# A minibinder against the small subunit of exodeoxyribonuclease VII

The target is the exodeoxyribonuclease VII small subunit from a Bacteroidales bacterium.

Target sequence: MKTETYTQKFEELTKIVKDLEKGDIAIDEMTEKIKKALVLIQDCKQSLNTVNEDVSKIIDEINIANDDY

Starting binder sequence: SSKIEILLFAFMLLEEFIDLLYRILQRYMRKIRNAKRGSEEYHHEDDGSDDHPSVDYDDDDDEERDLRKLLRAIKKMMKDFRKDMKEFEKKEA

Predicted complex (target, then binder):
Amino acid sequence: MKTETYTQKFEELTKIVKDLEKGDIAIDEMTEKIKKALVLIQDCKQSLNTVNEDVSKIIDEINIANDDY
Amino acid sequence: SSKIEILLFAFMLLEEFIDLLYRILQRYMRKIRNAKRGSEEYHHEDDGSDDHPSVDYDDDDDEERDLRKLLRAIKKMMKDFRKDMKEFEKKEA
Repeated sequence: MKTETYTQKFEELTKIVKDLEKGDIAIDEMTEKIKKALVLIQDCKQSLNTVNEDVSKIIDEINIANDDY
Repeated sequence: SSKIEILLFAFMLLEEFIDLLYRILQRYMRKIRNAKRGSEEYHHEDDGSDDHPSVDYDDDDDEERDLRKLLRAIKKMMKDFRKDMKEFEKKEA
């Protein structure tokens, strides 16, 4: 079961960035947190691309059917 | 149309995170570089050139090498995001 949704990934990403902005992190921890953040961003991007393609398809069909104005 | 605006906003937020990570990492690399230059003032006897073996500097460069790899990965991700955003805007046009 995939427990991490886009919202959970985004919240985790926000927390990591907040910790990095504080600057109280040792270099080794900083490197690990940045790597984790990059993975989260890639996962979020993939989720958005999948949703974007499906949503664009649905919106195009709605716009064609409701293309009154 | 509002769902497309939300997706574009989400992409922009992710791009902002990438840019912020890049700035934070650059700041840390500058800090490390400045700290190394500061401590070099107290090594007056390294001019002996008999300590010319290059072995001593590899350990310090490993962390900087890892940080540079991260910078390259962040830059690549920024390029990919901008490419995807352009293609998304092209679909909207």

All structures and binding effects described here were inferred by computation, and none was measured.

## Contacts around target Lys45 and Glu21

The first mutant of the binder, D80N + F81Y, was predicted to be neutral. Both substitutions lay in the second helix, where position 80 made no lasting contact as either Asp or Asn. Phe81 had rested against target Ile41 and Lys45, whereas Tyr kept only Lys45, so the Ile41 contact seemed dispensable. The starting design remained the template, the best design so far and the basis for the next mutant.

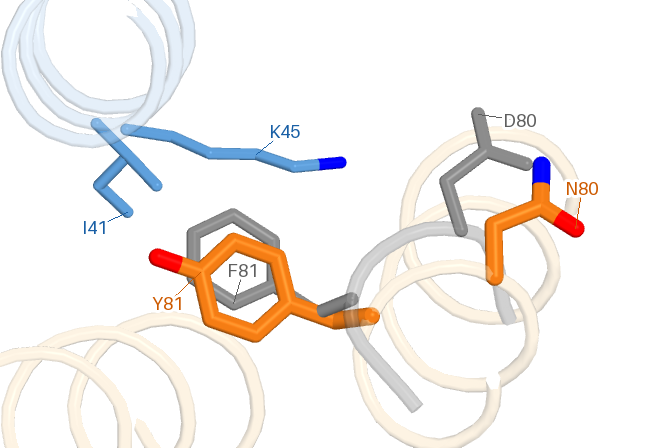
F81Y and D80N beside target Ile41 and Lys45, with old side chains in gray, new ones in orange and target residues in blue. The close-ups each come from a single predicted structure, whose polar contacts are dashed; the discussion ignores those that don't recur across predictions.

L14I + L70Y ranked lower. Binder Leu14, in the first helix, had lain against target Phe10 and Cys44, and Leu70, in the second, against target Thr31 and Ile34. The mutant could not be placed reliably on the target. Either branching near the backbone at 14 or a bulky ring at 70 might have spoiled the fit.

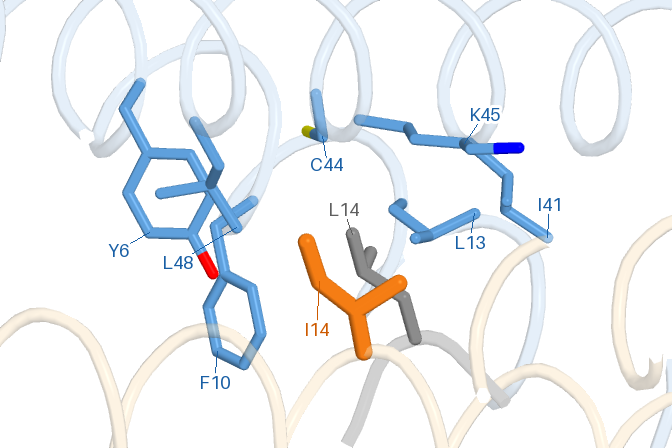
L14I with target Phe10, Cys44 and their neighbours.

With L20R + D84E, computed binding went up sharply. Binder Leu20 had touched target Val17 and Glu21, setting a hydrocarbon beside an acid. Arg still met Val17 but also formed a salt bridge with Glu21, as suits a long aliphatic stem with a charged tip. Glu84 preserved the packing and salt bridge that Asp had made with target Lys45, while binder Ile32 lost target Ile27. The new charge pair was the likeliest source of the gain, although it was not tested alone. This mutant became the template.

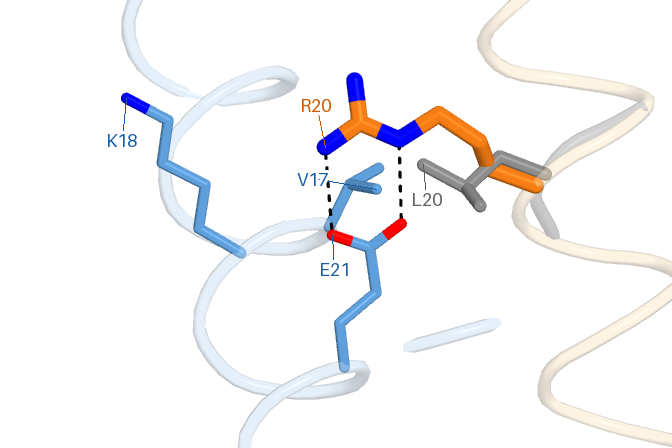
L20R beside target Val17, Lys18 and Glu21.

## The binder's first helix

F17Y + Y28M left predicted binding essentially unchanged and was not kept. Like Phe17, Tyr covered target Phe10, Leu13, Thr14 and Val17, and it added a hydrogen bond to Thr14. Met28 stayed against target Met30 but gave up the tyrosine's packing and backbone hydrogen bond with target Ile27. The gain and loss may have cancelled, or both may have mattered little.

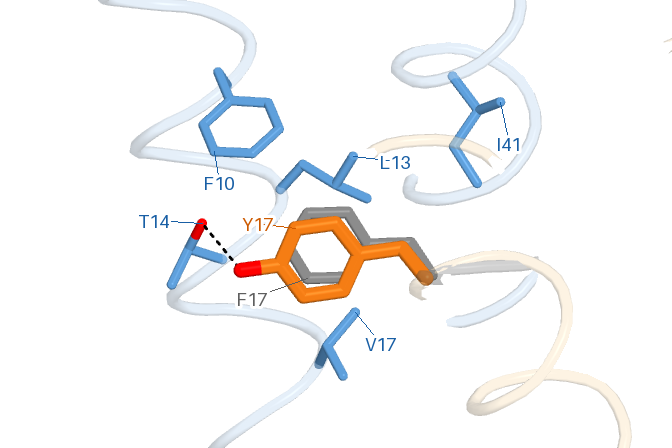
F17Y among target Phe10, Leu13, Thr14 and Val17.

L14Q + F88Y was far inferior by the score, and its modelled placement was uncertain. In the template, binder Leu14 sat among target Phe10, Cys44 and Lys45, and Phe88 leaned on target Asn52. Burying an amide in a largely nonpolar site seemed more costly than adding a hydroxyl near an asparagine, which made Gln14 the stronger suspect.

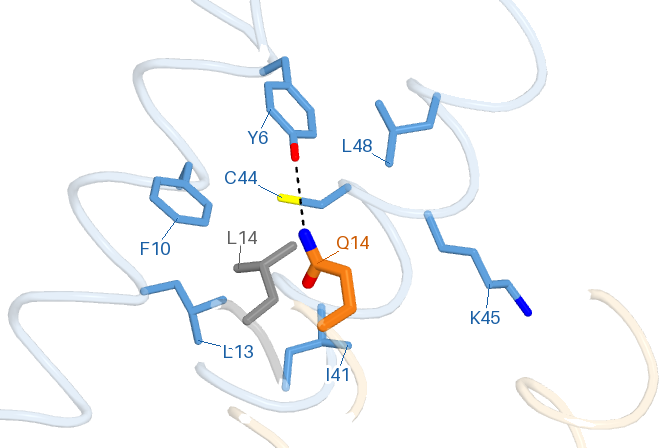
L14Q with target Phe10, Cys44, Lys45 and surrounding residues.

Predicted binding for K3S + L14Y + F17L was much weaker. Binder Ser3 settled against target Val55, which Lys had only grazed. Tyr14 hydrogen-bonded to target Tyr6 and touched Phe10, Leu13, Cys44 and Leu48, but lost Lys45. Leu17 no longer reached target Thr14. Extra contacts did not make a better design here, perhaps because the ring crowded position 14 while leucine underfilled position 17.

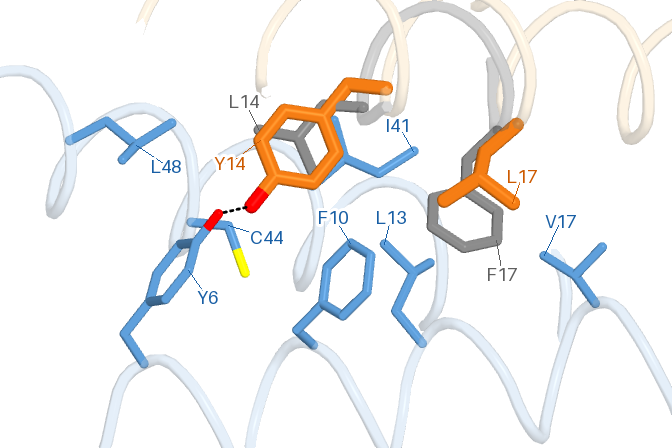
L14Y and F17L near target Tyr6, Phe10, Leu13, Val17 and Cys44.

L13A + R27Q ranked about level with the template, which was retained. Even Ala at binder position 13 still touched target Phe10, suggesting that most of the leucine was unnecessary. Gln27 lost the arginine's glancing contact with target Glu21, and binder Lys3 moved against target Val55.

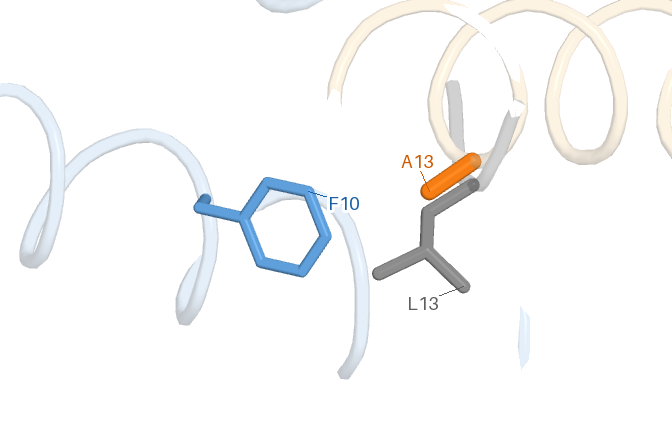
L13A next to target Phe10.

For L13Y + L14I, computed binding went down steeply. Binder Tyr13 met target Phe10 as Leu had, but Ile14 kept only Cys44, losing Phe10 and Lys45. Binder Leu70 also slipped off target Ile34. Isoleucine branches closer to the backbone than leucine and probably filled the site less well, though the larger neighbour at 13 may have contributed.

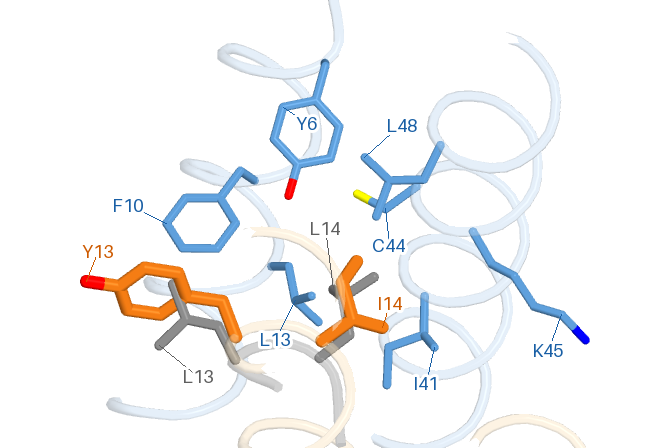
L14I and L13Y facing target Phe10, Cys44 and Lys45.

K3D + L25K was predicted to be strongly deleterious. Binder Asp3 lost the faint contact with target Val55. Lys25 still lay against target Ile34, but brought a charge to a hydrophobic surface, where shedding its water would be expensive. That seemed the likelier penalty. Binder Tyr28 gained a hydrogen bond to the backbone of target Gly23 and Ile32 regained target Ile27, without rescuing the mutant.

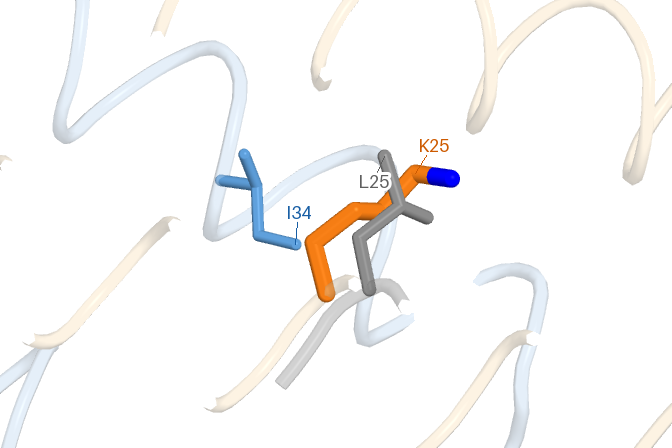
L25K against target Ile34.

## The second helix and its neighbours

L13Q + D62R + F81V ranked higher and became the template. Binder Gln13 maintained the contact with target Phe10, and position 62 had no persistent partner before or after. Val81 merely brushed target Lys45, where Phe had engaged both Ile41 and Lys45. Elsewhere, binder Ile74 gained target Ile34, while Leu21 lost target Val17 and Leu70 lost target Lys35. These contacts did not explain the improvement, but an aromatic residue at 81 was evidently not required.

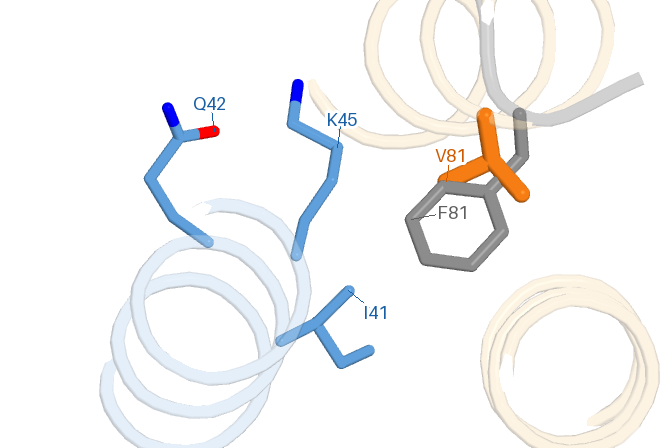
F81V beside target Ile41, Gln42 and Lys45.

L67Q + L70Y made predicted binding far weaker. Binder Leu67 had skimmed target Ile27, Met30 and Thr31, and Gln instead hydrogen-bonded to Thr31. Tyr70 kept target Thr31 but exchanged Ile34 for Lys35, and binder Ile74 lost Ile34 too. The new hydrogen bond apparently could not make up for reduced hydrophobic cover. Tyr70 had now appeared in two inferior mutants, though never alone.

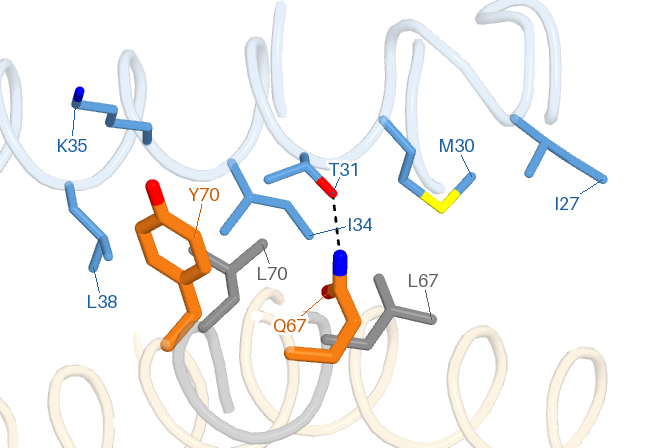
L70Y and L67Q near target Met30, Thr31, Ile34 and Lys35.

K3A + F88Y scored much like the template and was set aside. Binder Ala3 touched target Val55 as Lys had. Tyr88 kept the contact with target Asn52 and added a hydrogen bond to Asn49, with no net benefit. Its tolerance here supported the inference that Gln14 had caused the drop in L14Q + F88Y.

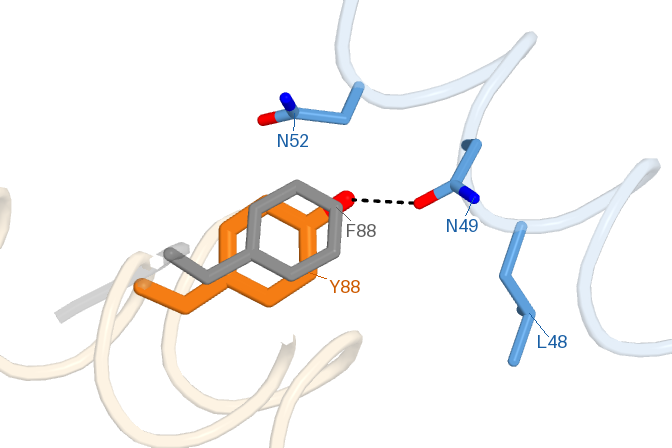
F88Y alongside target Leu48, Asn49 and Asn52.

L14E + M77N + F88Q ranked far lower, and no trustworthy binding arrangement emerged. In the template, binder Leu14 contacted target Cys44 and Lys45, Met77 spanned target Leu38, Ile41 and Gln42, and Phe88 met target Asn52. All three became polar at once, so the loss could not be apportioned. The nearby Lys45 was evidently not enough to make this Glu14 mutant competitive.

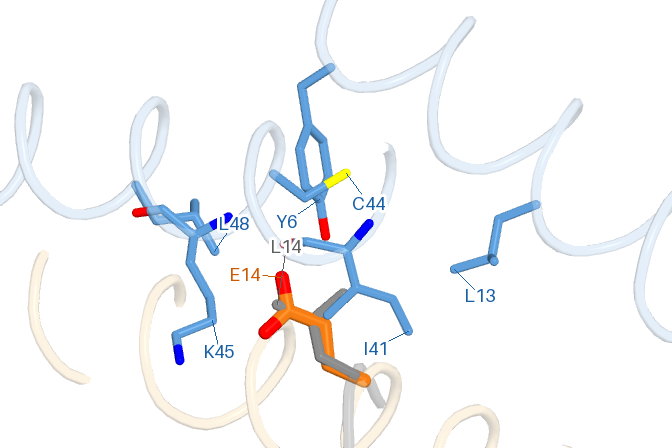
L14E with target Cys44, Lys45 and Leu48.

Computed binding went down markedly with F17K + E84R. Binder Lys17 reached target Phe10, Leu13 and Thr14 but not Val17, putting a charge where the ring had covered a mostly nonpolar patch. Arg84 retained the glutamate's hydrogen bond to target Asn49 but lost the packing and salt bridge with Lys45. Binder Leu70 also shifted from target Thr31 toward Lys35 and Leu38. Either substitution could plausibly have done the damage.

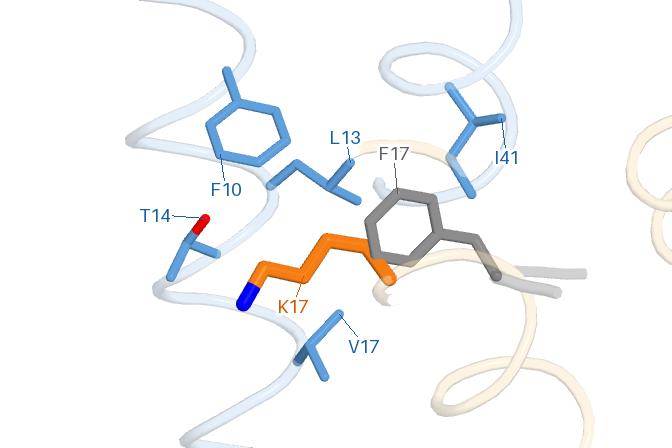
F17K among target Phe10, Leu13, Thr14 and Val17.

R20Y + D80R was greatly inferior by the score. Binder Tyr20 lay against target Val17 and Glu21 and hydrogen-bonded to the latter, but the salt bridge was gone. Arg80 placed a positive charge close to target Lys45, which Asp had lightly touched. Both changes worsened the charge matching, a probable reason for the decline.

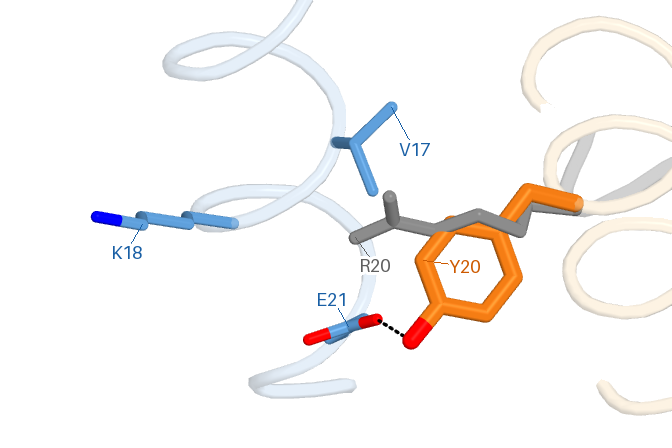
R20Y beside target Val17, Lys18 and Glu21.

## The faces and ends of both helices

A10M + L14I was predicted to be deleterious. Binder Met10 kept the alanine's contact with target Leu48 and extended to Tyr6, while Ile14 again held Cys44 but lost Lys45. Binder Val81 gained target Lys45, but Leu7, Ile74 and Met77 lost target Asn52, Ile34 and Gln42, respectively. Ile14 had now ranked lower with three different partners, implying that the site preferred the shape of leucine.

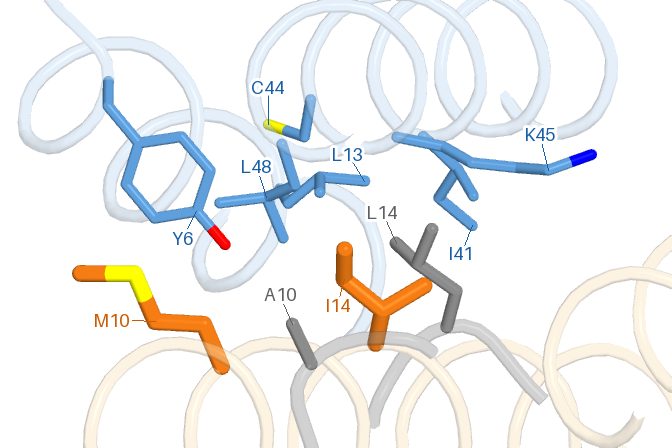
L14I and A10M near target Tyr6, Cys44, Lys45 and Leu48.

Predicted binding was stronger for L67I + K91Q, which became the template. Binder Ile67 rested firmly against target Met30, replacing the leucine's marginal contacts with Ile27, Met30 and Thr31. Gln91 only grazed target Asn52, as Lys had, and binder Ile74 lost target Ile34. A snugger hydrophobic fit at 67 was a reasonable explanation, but removing the charge at 91 may also have helped.

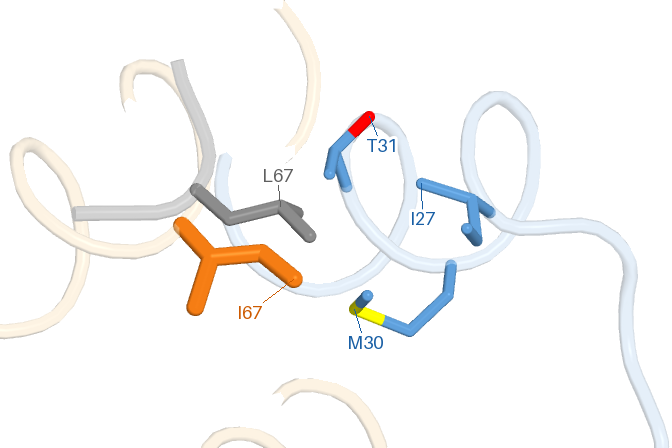
L67I facing target Ile27, Met30 and Thr31.

L21Q + A73W ranked much lower and could not be positioned with confidence. Binder Leu21 had sat against target Ala37, and Ala73 had just reached target Leu38. A polar amide in the hydrophobic interior, or a tryptophan where there may have been little room, could each have disturbed the fit.

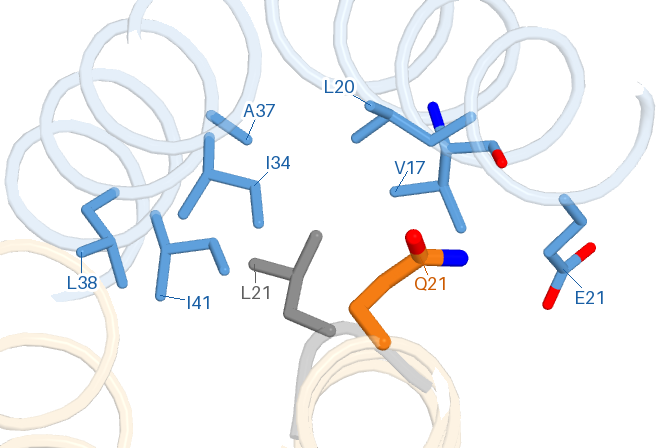
L21Q, with the mutant laid onto the template's pose, near target Ile34, Ala37 and Leu38.

S2P + H43K was predicted to be neutral, and the template stood. Neither binder position had a lasting target contact before or after substitution, consistent with the lack of effect.

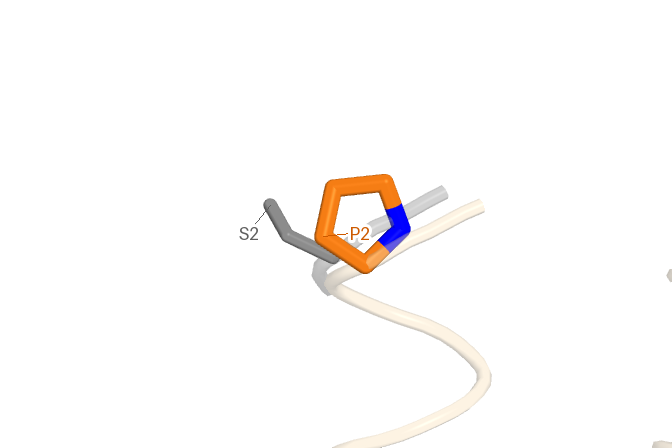
S2P, with no target residue close enough to be drawn.

## What the target asks of a binder

The best design carried L13Q + L20R + D62R + L67I + F81V + D84E + K91Q. It ranked far higher than the starting design, and its interface was predicted with confidence.

Final binder sequence: SSKIEILLFAFMQLEEFIDRLYRILQRYMRKIRNAKRGSEEYHHEDDGSDDHPSVDYDDDDREERDIRKLLRAIKKMMKDVRKEMKEFEKQEA

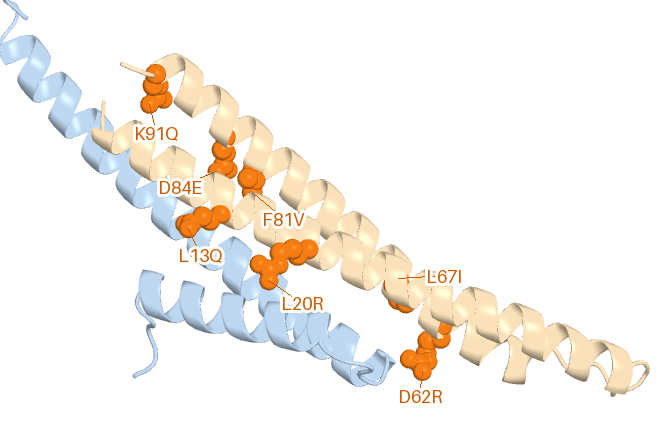
The final complex, with the target in pale blue, the binder in pale orange and side chains that differ from the start as orange spheres.

The predictions favored a continuous hydrophobic face on the binder's first helix. That meant leucine at 14 against target Cys44 and Lys45, an aromatic ring at 17 over target Phe10 and Val17, and leucines at 21 and 25 against target Ala37 and Ile34. Binder Leu7, Ala10, Phe11, Ile18 and Ile24 completed this face. On the second helix, they favored Ile67 against target Met30, Leu70 against target Thr31 and Ile34, and Met77 over target Leu38 and Ile41.

At the margins, the predictions favored complementary charges: arginine at binder position 20 for target Glu21, and an acid at 84 near target Lys45 and Asn49, although only the Asn49 hydrogen bond remained in the final model. Binder positions 3, 13, 81 and 88 tolerated some variation.

The changes to avoid were polar or charged residues in the hydrophobic face, any of the tested replacements for binder Leu14, tyrosine at 70, and positive charge near target Lys45. Because substitutions always came in groups, each of these preferences is an inference. Across the mutants, an added hydrogen bond was not enough to raise predicted binding when packing or charge pairing was lost.